# Redesigning a minibinder against an RGS domain

A phenylalanine in a loop, flanked by acidic side chains, was the most distinctive feature of this site on an RGS domain-containing protein from Rhabditomorpha. The starting design, a 71-residue minibinder, met it with two helices.

Target sequence: MSLRKTSYNGPISKTISLIRNKLDVALSTSSLYPTREEVRQWSMSFESLLNHKYGCTLFREFLKKEFSDENVDFWLECEEFKKMKEGKKATIQRAHEIFKEYVAAAAPKEVNLDSDTRAATKAAMESGCKPDTFSLAQSRIEQLMAKDSYRRFLKDSLYLDLVDGIENGENTPKINHK

Starting binder sequence: PASPYRLLRLLYHDMRDNTDDPDALEILREAILRVRAGADAAEVFEEVRARFADDPSERGRRFRIVVAAAQ

Co-folded model of the target and the binder:
Amino acid sequence: MSLRKTSYNGPISKTISLIRNKLDVALSTSSLYPTREEVRQWSMSFESLLNHKYGCTLFREFLKKEFSDENVDFWLECEEFKKMKEGKKATIQRAHEIFKEYVAAAAPKEVNLDSDTRAATKAAMESGCKPDTFSLAQSRIEQLMAKDSYRRFLKDSLYLDLVDGIENGENTPKINHK
Amino acid sequence: PASPYRLLRLLYHDMRDNTDDPDALEILREAILRVRAGADAAEVFEEVRARFADDPSERGRRFRIVVAAAQ
């Protein structure tokens, strides 16, 4: 089990600076800095935030500040699990790893699920680890985030500073041009 | 029963939402960050319990409510 590599290094201003640097590095090879329209869409649709690489990374950094990043980590693991082929030993093993890490009572990164959802997820895992094994649990966690953390994210300086920077033309990346 | 690390996070979220006590939030924030940096969660939780469990003010009341609910 891999531990998180990011460590807390001091005051909040240092954390914000580290987040901006890590976002630039993590996204430099495969995605661009978000456009104004993309950032506006994040305020109108939680789904658009979660499905955007830069946006989801920024939201995850916000959840780390609130000590609830297991919610988006679980959501992302469920997205990747849907892509795995049914019936493979690796798929079955991965389903059990996800359950042990996030779903089981007292799991290390336990997400907040009611007992019925936890039981249904366990039954689905034991019935063949189909691609939708975690879909109910994933939907519940998405709803939890949408009603709570997402609303605070839209008021947080991580999001608002990005909006301000894009509106003023700051930090708009240009690949090798000028 | 919730793990000690999960209890610390539940306490932080509850006090953020239900109190106006920035000093309690800072104690909980520092505790959580120590655990994320590798400190033993049960030991860190016991330090928090020692500071909060018998406090008659709002921080103590919220502590006792959250811990009881997580049993």

All structures and outcomes here were computed, and none came from an assay. Each change was made in the binder, on the running best, and judged against it.

## 1. Y12W

Tyr12, on the binder's first helix, rested against target Phe67. With Y12W, the binder appeared in the prediction to bind more tightly, and the change was carried forward.

Trp12 reached both Phe67 and target Glu66, although binder Arg6 lost its hydrogen bond to the backbone of target Glu110. The larger indole probably covered more of this surface.

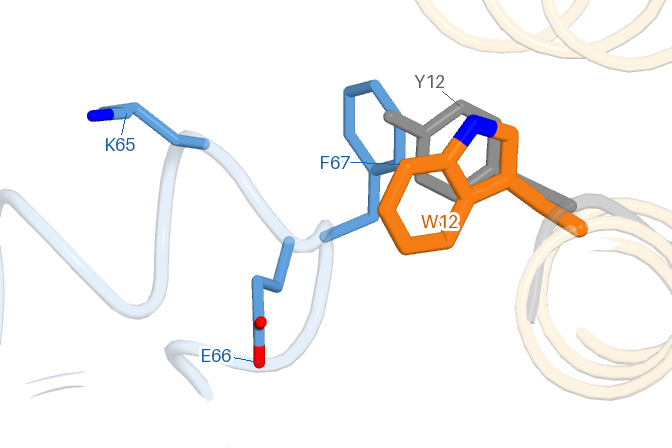
Y12W beside target Lys65, Glu66 and Phe67, with the old side chain gray, the new one orange and target residues blue. Only one of the repeated predictions is pictured each time, with dashes for its possible hydrogen bonds; only those that persist from model to model count as bonds in the text.

## 2. R9Y

Arg9, also on the first helix, lay against target Phe67 and formed a salt bridge with target Glu70. Relative to the running best, R9Y seemed to disfavor the modelled complex strongly.

No reliable bound arrangement emerged, so there were no new contacts to read. Losing the positive charge beside Glu70 was a plausible cause.

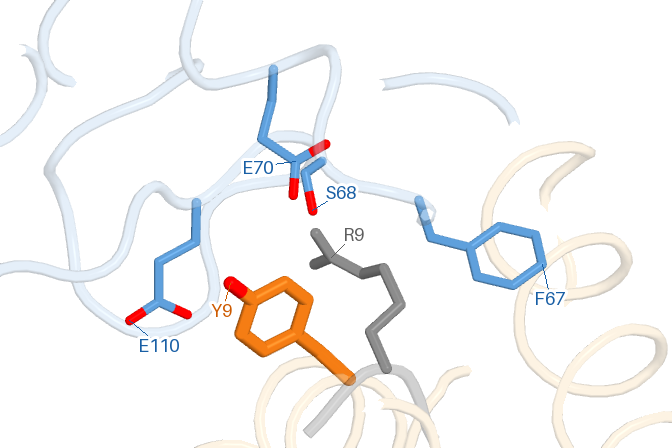
R9Y with target Phe67, Ser68, Glu70 and Glu110.

## 3. R6L

Arg6, early in the first helix, leaned on target Glu110, formed a salt bridge with it and hydrogen-bonded to target Asn112, but sat near the like charge of target Arg118. Should the binder carry R6L, its affinity was predicted to rise. This design became the running best.

Leu6 fitted against Glu110 and Asn112. Binder Ser3 gained a hydrogen bond to Glu110, while target Glu70 gained a hydrogen bond from binder Tyr5 and a salt bridge from binder Arg36. Leucine may have relieved repulsion and, through its shape, let its neighbors settle.

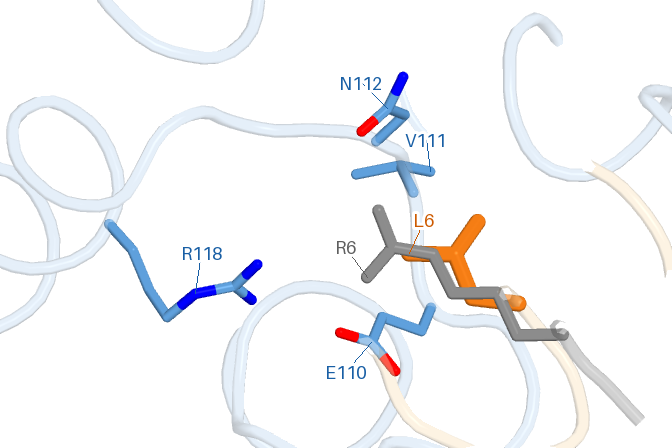
R6L with target Glu110, Val111, Asn112 and Arg118.

## 4. H13V

His13, on the first helix, hydrogen-bonded to the backbone of target Glu66. Variant H13V behaved as a severely compromised binder in the calculation.

Val13 only grazed target Glu66 and Arg152. A short hydrocarbon side chain cannot make that hydrogen bond, which likely explained the loss.

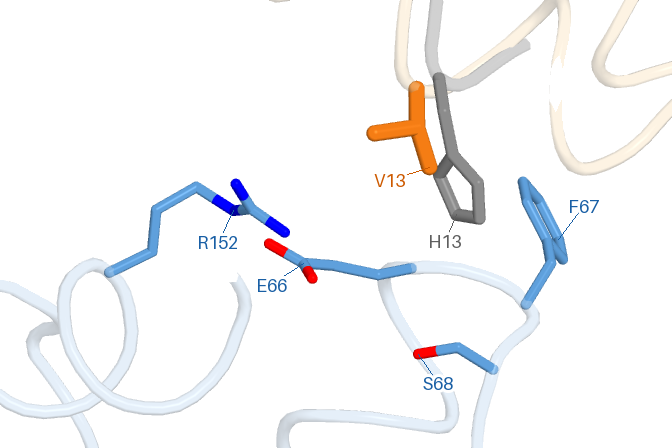
H13V with target Glu66, Phe67, Ser68 and Arg152.

## 5. L6K

Leu6 sat against target Glu110 and Asn112. With L6K, the prediction was that the binder might well bind less avidly.

Lys6 restored arginine's salt bridge and hydrogen bond, along with its proximity to target Arg118. The polar links gained by binder Ser3, Tyr5 and Arg36 disappeared, suggesting that a positive charge here cost more than it returned.

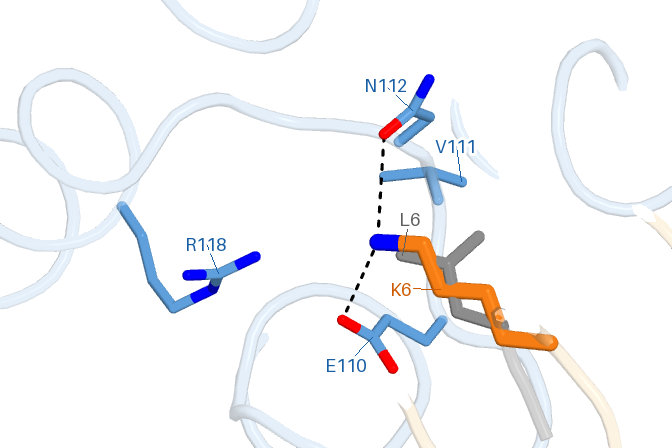
L6K with target Glu110, Val111, Asn112 and Arg118.

## 6. I32N

Ile32, on the second helix, touched target Phe67. With I32N, the modelled binder appeared to bind about as tightly, and the change was not kept.

Asn32 still met the ring. Binder Tyr5 now touched target Lys109, and binder Arg9 lay against target Glu70 and hydrogen-bonded to the Phe67 backbone. Either position 32 did not need a hydrophobic residue or these gains compensated.

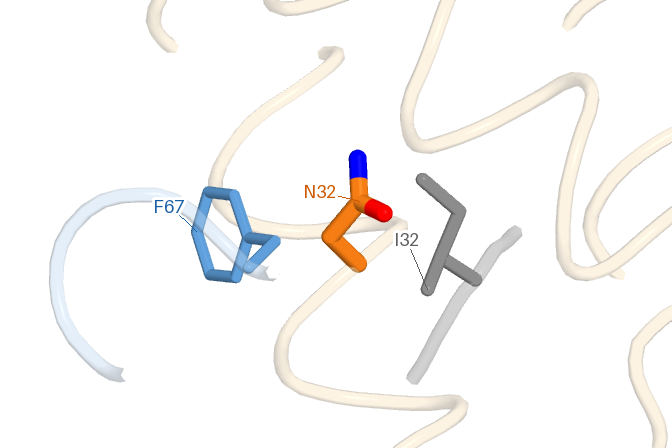
I32N beside target Phe67.

## 7. R9V

Besides contacting target Phe67 and Glu70, Arg9 in the running best hydrogen-bonded to the backbone of target Glu110. Relative to that design, R9V seemed to weaken the predicted complex greatly.

Val9 kept only the Phe67 contact. Short and uncharged, it presumably could not tie these parts of the site together.

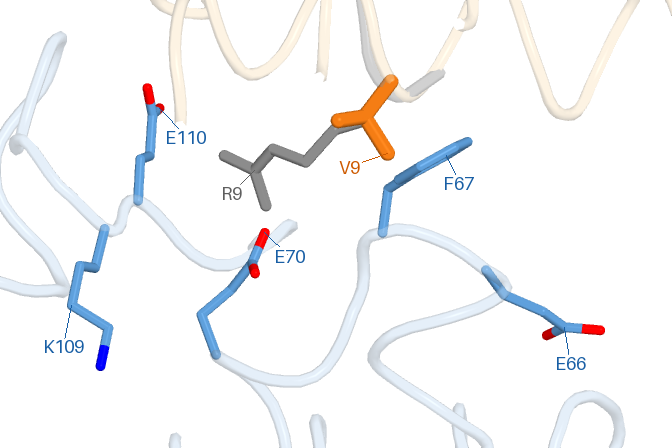
R9V with target Glu66, Phe67, Glu70, Lys109 and Glu110.

## 8. L33V

Leu33, on the second helix, also bordered target Phe67. Should the binder carry L33V, its affinity was expected to hold roughly steady, so leucine stayed.

The shorter Val33 scarcely reached the ring, implying that this contact contributed little.

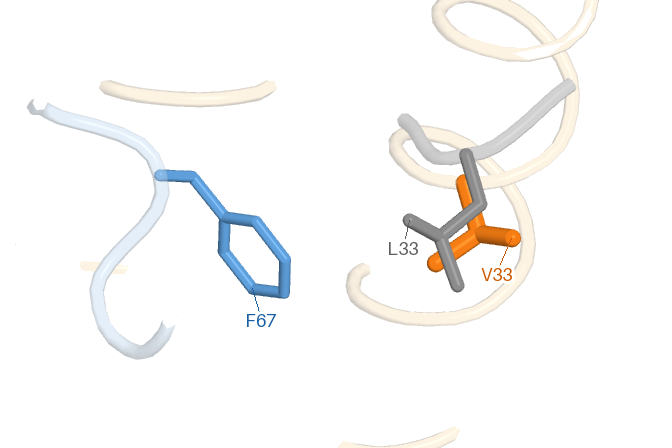
L33V beside target Phe67.

## 9. L6F

Leu6 supplied an aliphatic surface to target Glu110 and Asn112. Variant L6F behaved as a poorer binder in the model.

Phe6 touched the same residues, but binder Ser3 lost its hydrogen bond to Glu110. The bulkier ring may have disturbed the local fit.

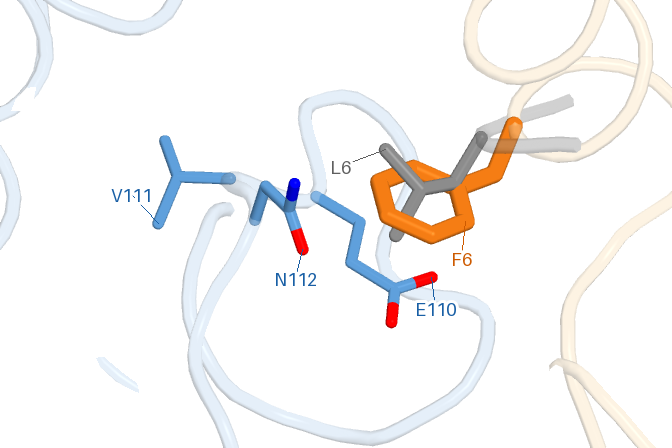
L6F with target Glu110, Val111 and Asn112.

## 10. P1V

Pro1, in the binder's N-terminal loop, only brushed target Glu110. With P1V, the binder might well bind much as before, by the prediction, and the change was set aside.

Val1 made no lasting target contact, as might be expected at the fringe of an interface.

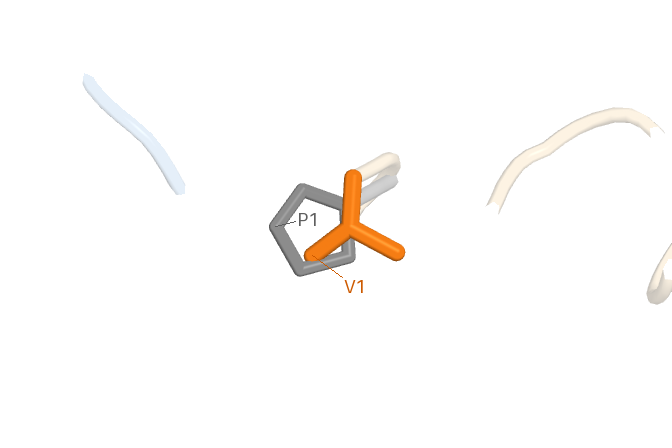
P1V, with no target residue near enough to be drawn.

## 11. L6N

Leu6 lay along the target loop carrying Glu110 and Asn112. With L6N, the binder appeared to bind far less tightly in the calculation.

Asn6 hardly reached Glu110. Binder Arg9 gained a hydrogen bond to the backbone of target Phe67, but binder Tyr5 lost its bond to target Glu70 and binder Arg36 left the Phe67 ring. The small, polar amide probably could not replace leucine's packing.

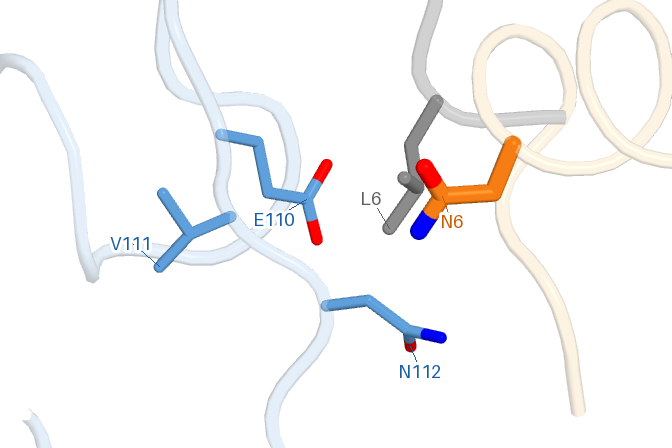
L6N with target Glu110, Val111 and Asn112.

## 12. R29Y

Arg29, on the second helix, rested against target Phe67. Relative to the running best, R29Y seemed to disfavor the computed complex heavily.

Tyr29 still touched Phe67, while binder Leu33 no longer did. Since L33V had been tolerated, the contacts did not explain so large a loss.

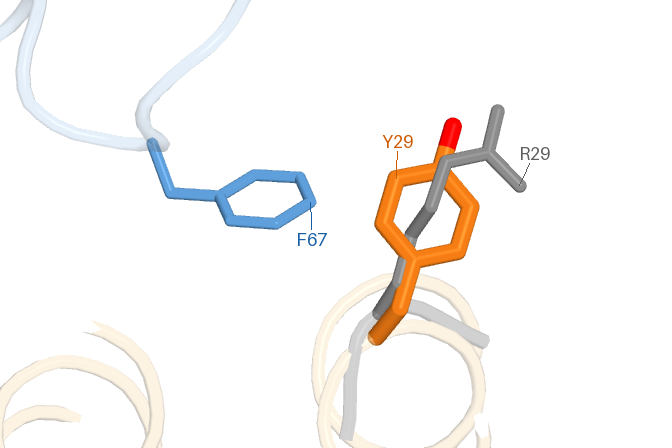
R29Y beside target Phe67.

## 13. R16H

Arg16, on the first helix, formed a salt bridge with target Glu66 and lay against target Arg152 despite their like charges. Should the binder carry R16H, its affinity was predicted to fall sharply.

His16 held no persistent target contact, although binder His13 now pressed against Glu66. Shorter and mostly neutral, histidine probably could not sustain the salt bridge.

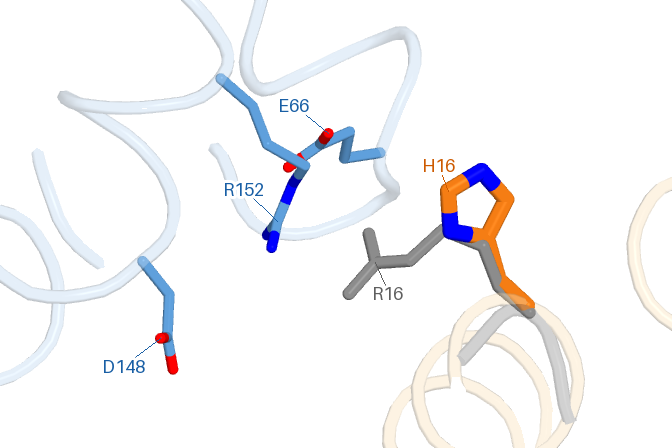
R16H with target Glu66, Asp148 and Arg152.

## 14. R9L

Arg9 linked target Phe67, Glu70 and the Glu110 backbone. Variant R9L behaved as a much weaker binder in the prediction.

Leu9 retained only the Phe67 contact, and binder Tyr5 lost its hydrogen bond to Glu70. As with valine, hydrophobic contact was apparently no substitute for arginine's polar interactions.

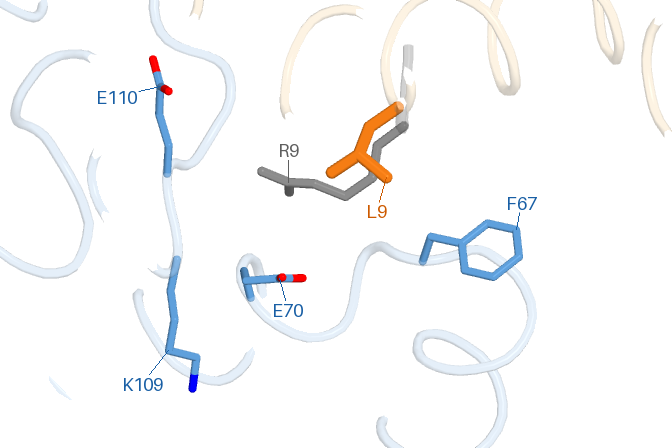
R9L with target Phe67, Glu70, Lys109 and Glu110.

## 15. R9K

Arg9 lay against target Phe67, its guanidinium serving both target Glu70 and the Glu110 backbone. With R9K, the modelled binder might well bind less avidly, though the loss was smaller than with the uncharged replacements.

Lys9 kept the Phe67 contact and the salt bridge but missed the backbone bond, and binder Tyr5 let go of Glu70. Charge seemed to do part of the job, with the forked guanidinium needed for the rest.

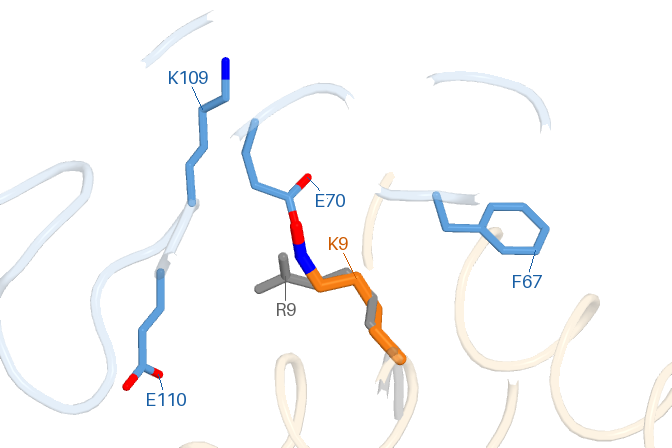
R9K with target Phe67, Glu70, Lys109 and Glu110.

## 16. L6I

Leu6 nestled against target Glu110 and Asn112. With L6I, the binder appeared to bind less tightly in the model.

Ile6 touched both residues. Binder His13 gained contact with target Glu66 and binder Arg36 hydrogen-bonded to the backbone of target Phe67, but binder Ser3 slipped off target Ala106. Since the two side chains are isomers, the position of the branch probably mattered.

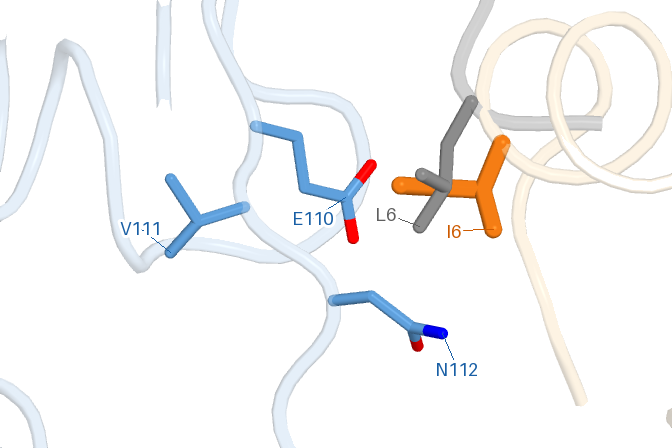
L6I with target Glu110, Val111 and Asn112.

## 17. L10I

Leu10, on the first helix, made only glancing contact with target Asn112. Relative to the running best, L10I seemed to leave the predicted complex essentially unaffected, and it was not retained.

Ile10 met Asn112 more fully, and binder Leu6 reached target Val111. These additions apparently counted for little.

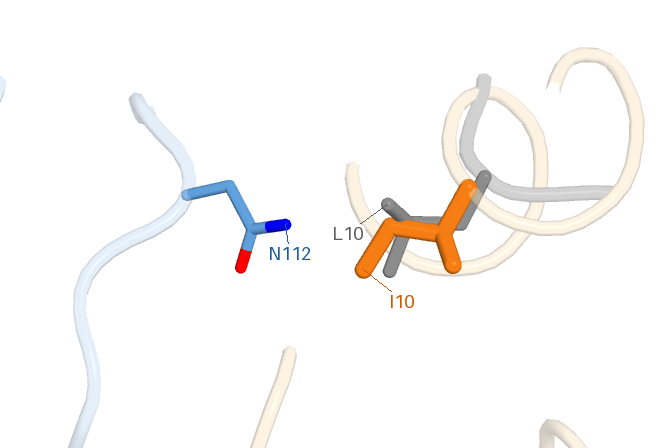
L10I beside target Asn112.

## 18. R16M

Arg16 paired with target Glu66 while lying alongside target Arg152. Should the binder carry R16M, its affinity was expected to drop steeply.

Met16 preserved the Arg152 contact without the like charge, and binder His13 moved against Glu66, but the salt bridge was gone. Together with R16H, this suggested that the ion pair outweighed any repulsion.

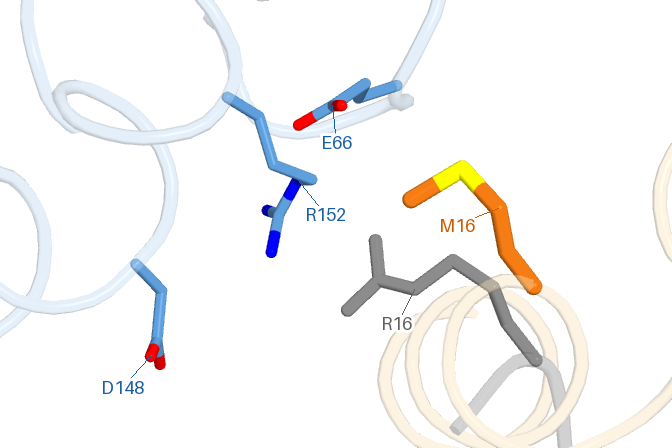
R16M with target Glu66, Asp148 and Arg152.

## What this target wants from a binder

The best design was the third, carrying Y12W and R6L. It was predicted to bind far better than the start, through a confidently modelled interface.

Final binder sequence: PASPYLLLRLLWHDMRDNTDDPDALEILREAILRVRAGADAAEVFEEVRARFADDPSERGRRFRIVVAAAQ

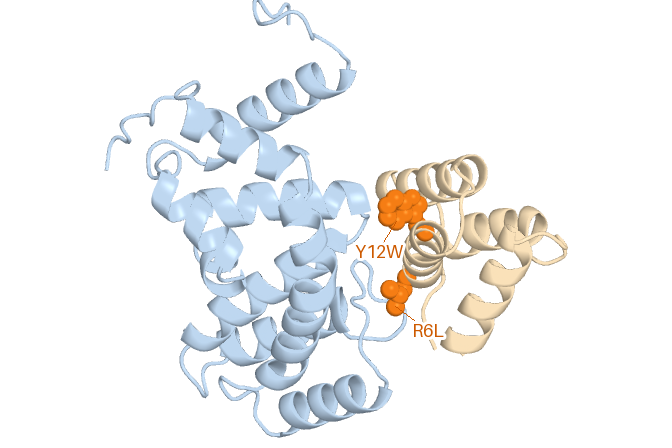
The final complex, with the target pale blue, the binder pale orange and the side chains that differ from the start as orange spheres.

The predictions favored surrounding target Phe67 while engaging the acidic residues around it. On the binder, that meant tryptophan at 12 to cover target Glu66 and Phe67, arginine at 9 to join target Glu70 and the Glu110 backbone, histidine at 13 to bond to the Glu66 backbone, and arginine at 16 to pair with the Glu66 side chain. Position 6, facing target Glu110 and Asn112, did best with leucine. Arg29 was preferred to tyrosine for unclear reasons, whereas positions 1, 10, 32 and 33 each tolerated the one alternative tried. Ser3, Tyr5 and Arg36 added polar contacts but were never varied.

The predictions argued against removing the charge at binder positions 9 or 16, or the hydrogen bond at 13. At position 6 they disfavored positive charge near target Arg118, as well as the aromatic, beta-branched and small polar replacements tried.